# Designing a nanobody against a phage tail protein

The target is a phage tail protein from Planctomycetota, possibly a single domain of it. Its binding site consists mostly of loops, with a small contribution from strands.

Target sequence: MSSFPTLSVNPDAVGFQQEAATDPTLRNGFENGKVQTRAKFTSVPQKWSFNYSQLSNTDKELIETFERTTVRYGADSFTWVNPVDNASYTVKFGKLVVYTLEDSQQHEWNVQIEIVEV

Starting nanobody (VHH, 126 residues): EVQLLESGGGLVQAGDSLRLSCAASGRTLRVAYMGWFRQAPGKEREFVAAISRSGSSTYYADSVKGRFTISRDNAKNTVYLQMNSLKPEDTAIYYCAALTGLNPAAARTPEDYNYWGQGTQVTVSS

Predicted complex (target, then binder):
């Protein structure tokens, strides 16, 4: 199993998010409707969203090659070390990675990532 | 790169207050924590206080808890250390530091901090 590439920087602290990938309690019932909602999972898969600002072209290309070639966008799972808790998770890309050129003169990138626990 | 500039140190009497400031500039979006450390002559650098980027989490050494308050002004990219009820034992060079690691366990550990200021002297006479 492949691992998310080692980059020269950590992701931005601003905007680093974790949430449940699916809301295990999100089922509405009207009181008259008699719909019973309960969590069906003993473990809820997690989702992380984060960003790299002002990322070098080299680091951006590491991510891009990894997404495109190594894990075939979202087809393959990979190991990711969460920088918040230093624990390893098995994840897939939950969305295509977004690459935004911030400075064409310096070739600096903003890279937006979402990954989902599998 | 992150540059840190401390100010506000000086000579005061026991019981007085001082406010230290640390202005951060450069590529600060990766900075998850800002901290204050101090080093007295002949001693190791020790943790004083740290604050998360949002300001929602603060940490203090036991020796300063209740007397010192760390705060931040995100509009000015500046962190403050309000030091009340100063004691001669608080005499030290105070260093501002920035941590780019996102793990909160690292916020008390000087070896994990990535960027350091030059320090500002605080001297408390009896």
């Amino acid at each position: 199993m492949s691992s998310f590439p080692t980059l020269s920087v950590n992701p931005d602290a601003v905007g680093f998010q974790q949430e449940a990938a699916t809301d295990p309690t999100l089922r509405n019932g009207f009181e008259n409707g008699k719909v019973q909602t309960r969590a069906k999972f003993t473990s809820v898969p997690q989702k992380w969203s984060f960003n790299y600002s002002q990322l070098s072209n080299t680091d951006k290309e590491l991510i891009e090659t990894f997404e495109r070639t190594t894990v075939r966008y979202g087809a393959d799972s990979f190991t990711w070390v969460n920088p918040v808790d230093n624990a390893s998770y098995t994840v897939k890309f939950g969305k295509l990675v977004v690459y935004t050129l911030e400075d064409s003169q310096q070739h600096e990138w903003n890279v937006q990532i979402e990954i989902v626990e599998v | 790169e992150v540059q840190l500039l401390e100010s506000g140190g000086g000579l005061v009497q026991a019981g007085d207050s001082l406010r230290l400031s640390c202005a951060a500039s450069g590529r600060t979006l990766r900075v998850a924590y800002m901290g204050w450390f101090r080093q007295a002559p002949g001693k190791e650098r020790e943790f004083v206080a740290a604050i998360s980027r949002s300001g929602s989490s603060t940490y203090y050494a036991d020796s300063v808890k209740g007397r010192f308050t760390i705060s931040r002004d995100n509009a000015k990219n500046t962190v403050y250390l309000q030091m009340n009820s100063l004691k001669p034992e608080d005499t030290a060079i105070y260093y501002c530091a920035a941590l780019t690691g996102l793990n909160p366990a690292a916020a008390r550990t000087p070896e994990d901090y990535n960027y350091w200021g030059q320090g500002t002297q605080v001297t408390v006479s009896s």

All structures and binding outcomes here are computed, and none is measured. Numbering runs sequentially along each chain, without an antibody scheme. Residues belong to the binder unless assigned to the target. Each round edits the current lead, the best design so far, and is judged against it.

## Round 1

L102 in CDR3 rests against target A13, F16, P83 and V84. What happens to binding when the binder carries L102->V?

Prediction: Binding probably deteriorates, and the starting design stays. The variant cannot be placed reliably on the target. Valine may be too short to fill this hydrophobic patch.

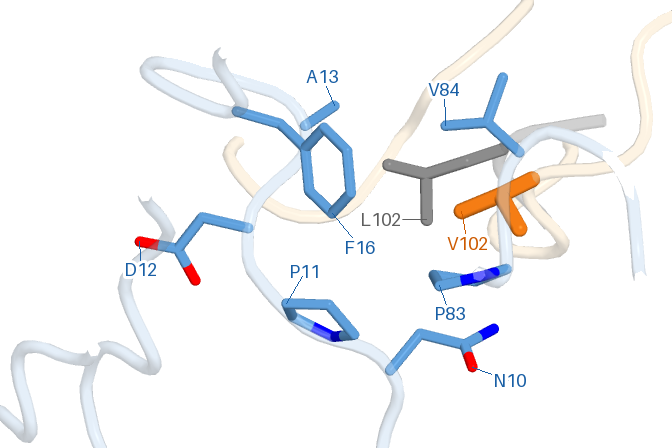
L102->V overlaid on the earlier pose, with the old side chain gray, the new one orange, and target residues including A13, F16, P83 and V84 blue. These views use one predicted model apiece and draw its polar contacts as dashes; the text follows the consensus of the predictions, so the two can differ.

## Round 2

R53 in CDR2 lies against target V14. Is R53->F neutral as far as binding goes?

Prediction: No, it is expected to be beneficial, and F53 joins the current lead. The ring contacts target A13 as well as V14, although R27 loses a hydrogen bond to target Q54. These small nonpolar residues plausibly suit phenylalanine better than charged arginine.

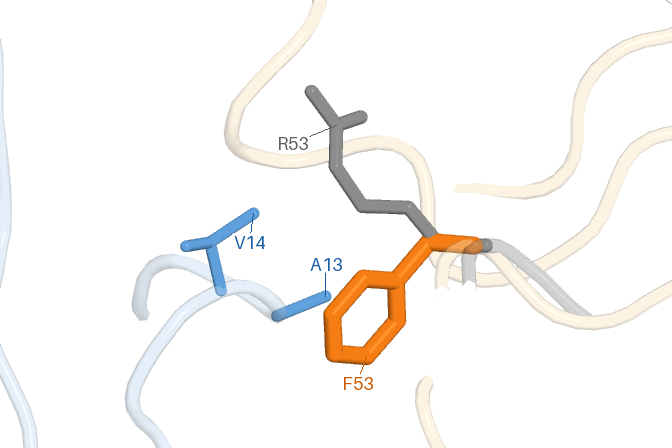
R53->F beside target A13 and V14.

## Round 3

G101 in CDR3 only grazes target N10. Does G101->N reduce binding?

Prediction: No, predicted binding increases, and N101 is carried forward. Asparagine merely brushes target N10 and P83, while F53 loses its contact with target A13. The contacts do not explain the gain.

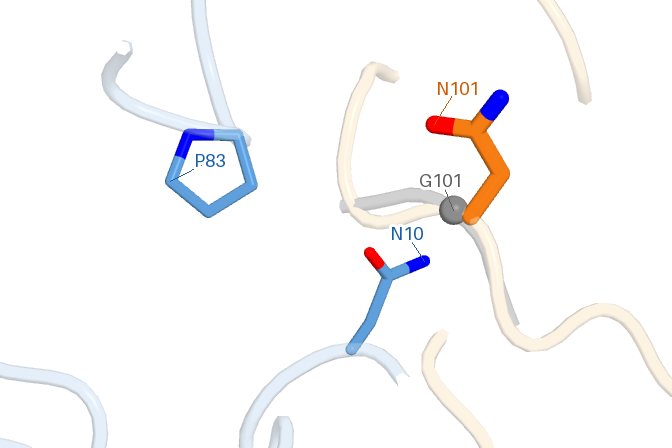
G101->N near target N10 and P83.

## Round 4

In the current lead, L29 of CDR1 leans on target D12 and V14 and forms backbone-to-backbone hydrogen bonds with target A13 and V14. What happens to binding with L29->V?

Prediction: Binding probably weakens, so L29 stays. Valine keeps the contact with target D12 and the bond to A13, but loses its hold on V14. Its short, beta-branched side chain may fit this backbone pairing poorly.

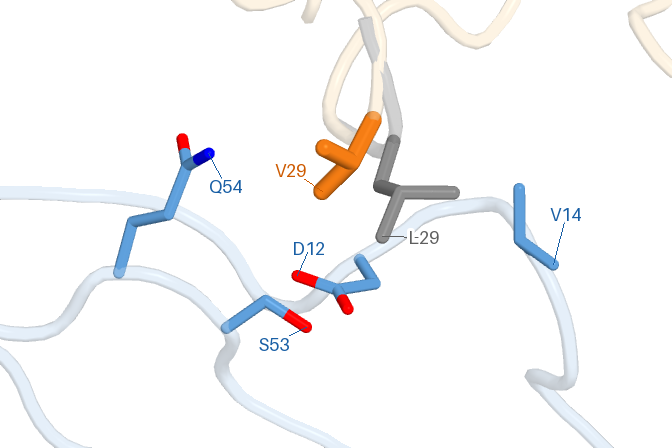
L29->V with target D12, V14, S53 and Q54.

## Round 5

R30 in CDR1 contacts target V9 and hydrogen-bonds to the backbone of target S53 and Q54. The binder's S54, in CDR2, has no lasting contact, while L102 now meets target N10, F16, P83 and V84. Is R30->G/S54->R/L102->I a neutral change?

Prediction: No, it is modelled as highly detrimental and is discarded. No dependable bound structure emerges. Removing arginine's hydrogen bonds and reshaping residue 102 could both hurt, but their effects cannot be separated.

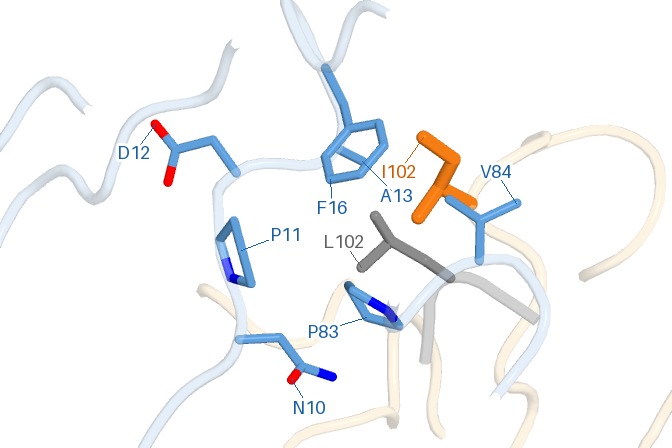
L102->I among target N10, F16, P83 and V84.

## Round 6

A32 in CDR1 makes only glancing contact with target A13. Does A32->Y reduce binding?

Prediction: Yes, computed binding falls sharply, and A32 remains. The variant's position on the target is uncertain. A bulky tyrosine may crowd the interface or disturb the binder's own loops.

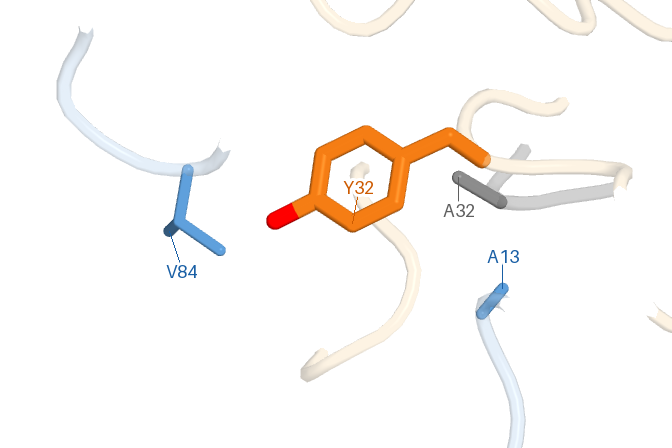
A32->Y near target A13 and V84.

## Round 7

R30 reaches target V9, S53 and Q54, binder S54 has no regular partner, and L102 covers target N10, F16, P83 and V84. What happens to binding with R30->L/S54->G/L102->M?

Prediction: Binding probably deteriorates, and the current lead stands. L30 only skims target residues N10 to A13, G54 remains unengaged, and M102 contacts target P11, A13, F16, P83 and V84. R27 gains a hydrogen bond to the target's S53 backbone but loses its salt bridge to target E108. The lost polar contacts are a plausible cause, though this round isolates no edit.

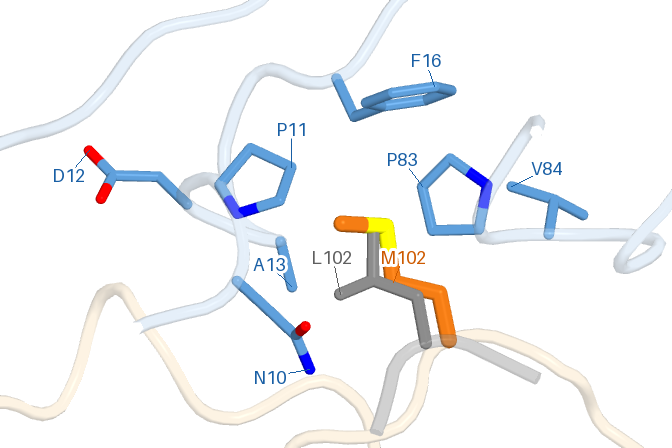
L102->M with target P11, A13, F16, P83 and V84.

## Round 8

R30 lies along target V9 and bonds to the backbone of target S53 and Q54. Is R30->L neutral on its own?

Prediction: No, it is predicted to be detrimental and is not kept. Leucine again just brushes target N10 to A13, and R27 again loses its salt bridge to target E108. This edit alone could account for the setback in round 7, probably because leucine's side chain cannot donate hydrogen bonds.

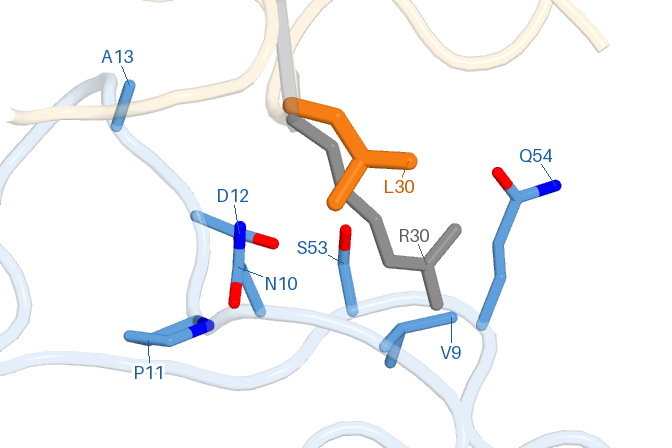
R30->L with target V9 to A13, S53 and Q54.

## Round 9

L102 nestles against target N10, F16, P83 and V84. Does L102->F reduce binding?

Prediction: Yes, modelled binding drops greatly, so leucine stays. Phenylalanine contacts target A13, F16, P83 and V84, but neighbouring N103 loses its hydrogen bonds to the backbone of target P83 and V84, along with its packing against V84. The larger ring seems to fit only by displacing its neighbour.

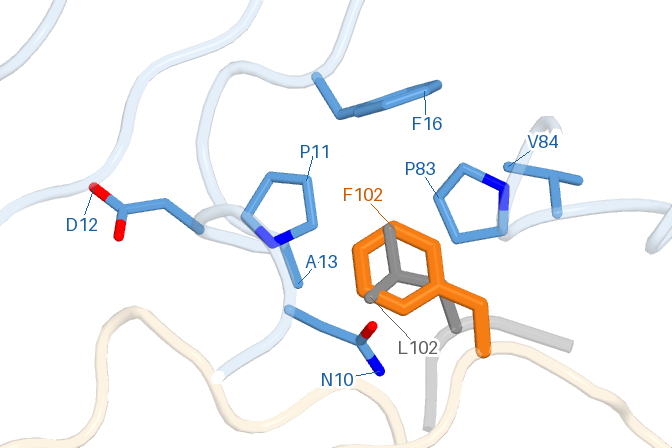
L102->F among target A13, F16, P83 and V84.

## Round 10

R30 touches target V9 and hydrogen-bonds to the target backbone at S53 and Q54. What happens to binding when the binder carries R30->T?

Prediction: Binding probably deteriorates severely, and the edit is dropped. Threonine makes only faint contact with target D12 and A13. Although polar, it is presumably too short to reach arginine's partners.

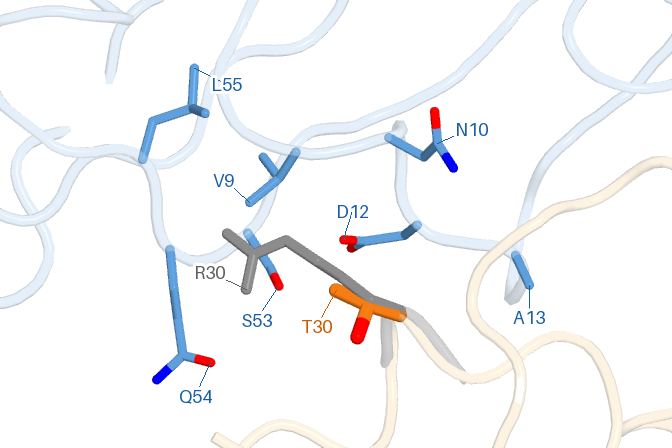
R30->T with target V9, D12, A13, S53 and Q54.

## Round 11

L102 occupies the patch formed by target N10, F16, P83 and V84. Is L102->S neutral for binding?

Prediction: No, it is expected to be very damaging, and L102 is retained. The variant has no trustworthy placement. Small, polar serine would likely leave this mostly nonpolar surface uncovered.

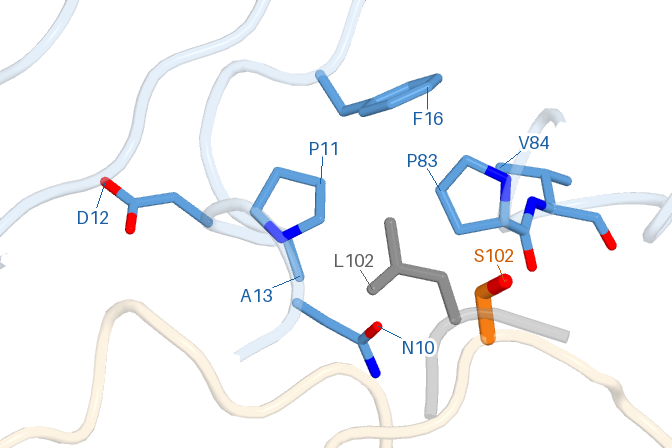
L102->S overlaid on the earlier pose, near target N10, F16, P83 and V84.

## Round 12

R27 in CDR1 rests on target Q54 and forms a salt bridge with target E108, while R30 engages target V9, S53 and Q54. Does R27->S/R30->Q reduce binding?

Prediction: Yes, predicted binding is far weaker, and both arginines stay. No convincing complex results. Shorter, uncharged side chains would forfeit the salt bridge and perhaps the hydrogen bonds, though each edit's share is unknown.

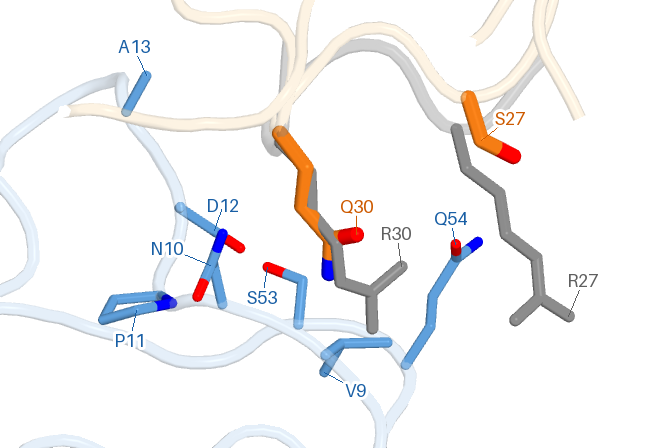
R27->S/R30->Q with target V9 to A13, S53 and Q54.

## Round 13

L102 sits against target N10, F16, P83 and V84. What happens to binding with L102->Y?

Prediction: Binding probably becomes much worse, leaving the current lead unchanged. Tyrosine's contacts cannot be assigned with confidence. Together with the phenylalanine result, this suggests that the patch has too little room for an aromatic ring.

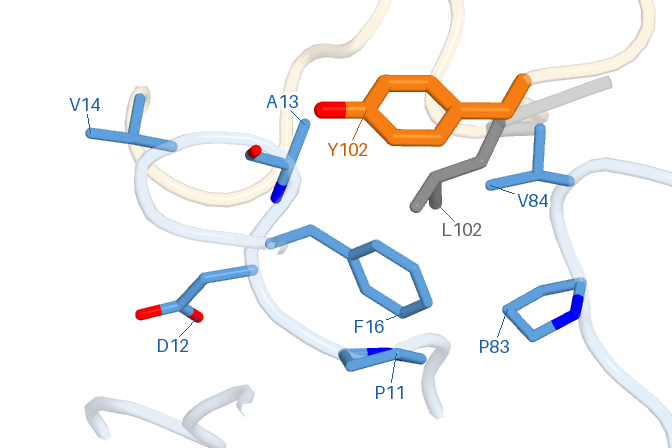
L102->Y overlaid on the earlier pose, near target A13, F16, P83 and V84.

## Round 14

R27 contacts target Q54 and pairs with target E108. L29 touches target D12 and V14 and bonds backbone to backbone with target A13 and V14. Is R27->K/L29->K a neutral change?

Prediction: No, it is computed to be beneficial, and both lysines enter the current lead. They preserve all those contacts, and F53 regains its packing against target A13. Extra positive charge near the target's acidic D12 may help, but no salt bridge appears there, and neither edit is tested alone.

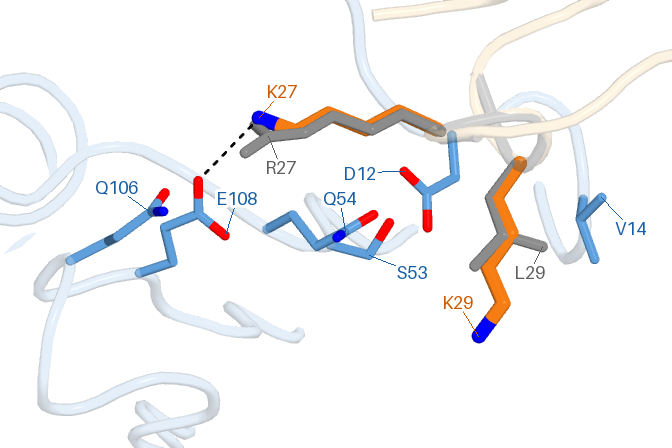
R27->K/L29->K with target D12, V14, Q54 and E108.

## Round 15

K27 engages target Q54 and E108, R30 holds target V9, S53 and Q54, and T100 in CDR3 hydrogen-bonds through its backbone to target N10. Does K27->N/R30->F/T100->N reduce binding?

Prediction: Yes, a large loss is expected, and the edits are set aside. The bound arrangement is unresolved. Losing the polar contacts of K27 and R30 is a likely cause, though T100->N may contribute.

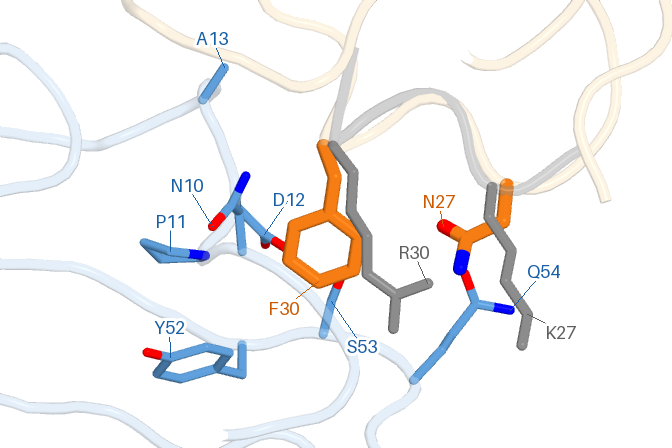
K27->N/R30->F overlaid on the earlier pose, near target N10 to A13, S53 and Q54.

## Round 16

K29 lies against target D12 and V14 and pairs with the backbone of target A13 and V14. N101 lightly touches target N10 and P83. What happens to binding with K29->V/N101->S?

Prediction: Binding probably declines steeply, so neither edit is kept. No reliable model of the complex emerges. Valine may disturb the backbone pairing as in round 4, and replacing N101 may undo the gain from round 3.

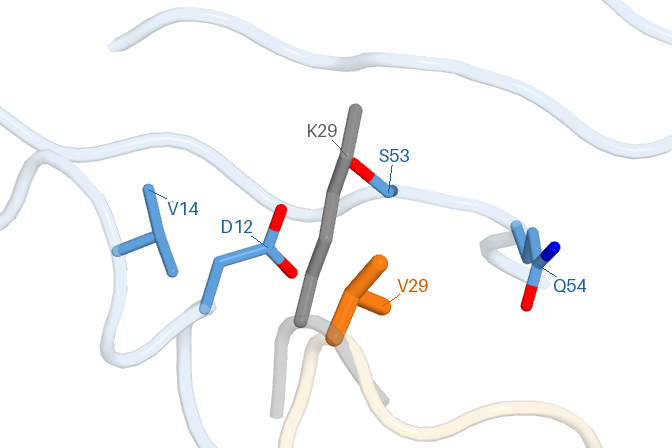
K29->V with target D12, V14, S53 and Q54.

## Round 17

K29 runs along target D12 to V14, F53 covers target A13 and V14, and L102 contacts target A13, F16, P83 and V84. Is K29->R/F53->L/L102->P neutral?

Prediction: No, it is predicted to be strongly detrimental, and the current lead holds. R29 forms a salt bridge with target D12 but loses the backbone pairing, and L53 scarcely reaches target V14. P102 contacts target N10, P83 and V84, giving up A13 and F16. These combined losses probably outweigh the new salt bridge.

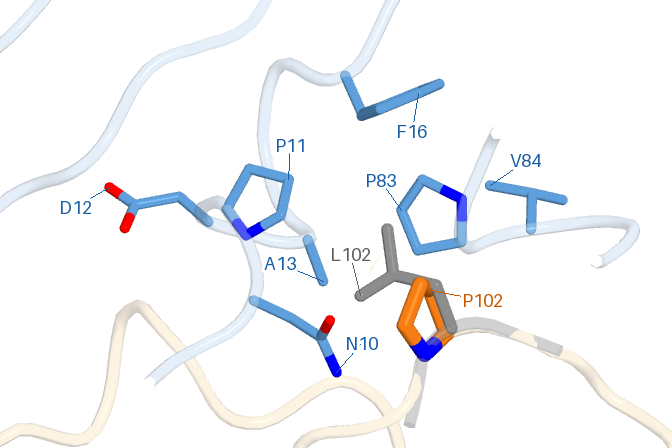
L102->P among target N10, A13, F16, P83 and V84.

## Round 18

A105, P110 and D112 in CDR3 make no persistent contact with the target. Does A105->N/P110->L/D112->E reduce binding?

Prediction: No, modelled binding increases, and all three edits are adopted. The new residues do not engage the target either, so contacts offer no explanation. An indirect effect on CDR3's shape is possible.

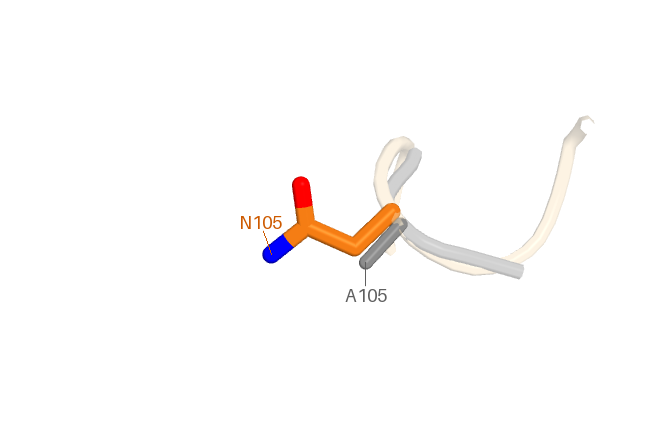
A105->N, with no target residue close enough to draw.

## The final design

The best design carries R27->K/L29->K/R53->F/G101->N/A105->N/P110->L/D112->E. It is predicted to bind far better than the starting nanobody, and its interface is modelled with confidence.

Final sequence: EVQLLESGGGLVQAGDSLRLSCAASGKTKRVAYMGWFRQAPGKEREFVAAISFSGSSTYYADSVKGRFTISRDNAKNTVYLQMNSLKPEDTAIYYCAALTNLNPNAARTLEEYNYWGQGTQVTVSS

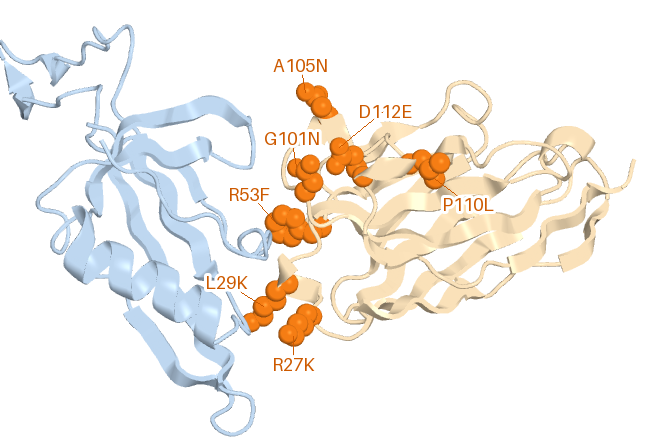
The whole final complex, with the target pale blue, the binder pale orange, and side chains that differ from the start as orange spheres.

## What this target wants from a binder

The predictions favor long, positively charged side chains in CDR1. R30 bonds to the backbone of target S53 and Q54, K27 pairs with target E108, and K29 maintains backbone pairing with target A13 and V14.

For the nonpolar surfaces, they favor F53 over target A13 and V14, and L102 against target A13, F16, P83 and V84. Flanking that leucine, T100 hydrogen-bonds to target N10, and N103 to the backbone of target P83 and V84. N101 and the combination of N105, L110 and E112 are also favored, for reasons the contacts do not reveal.

They disfavor valine at 29, tyrosine at 32, and every tested design that replaces R30 or L102. At 102, smaller and aromatic side chains both lower predicted binding, which suggests that shape matters there as well as hydrophobicity.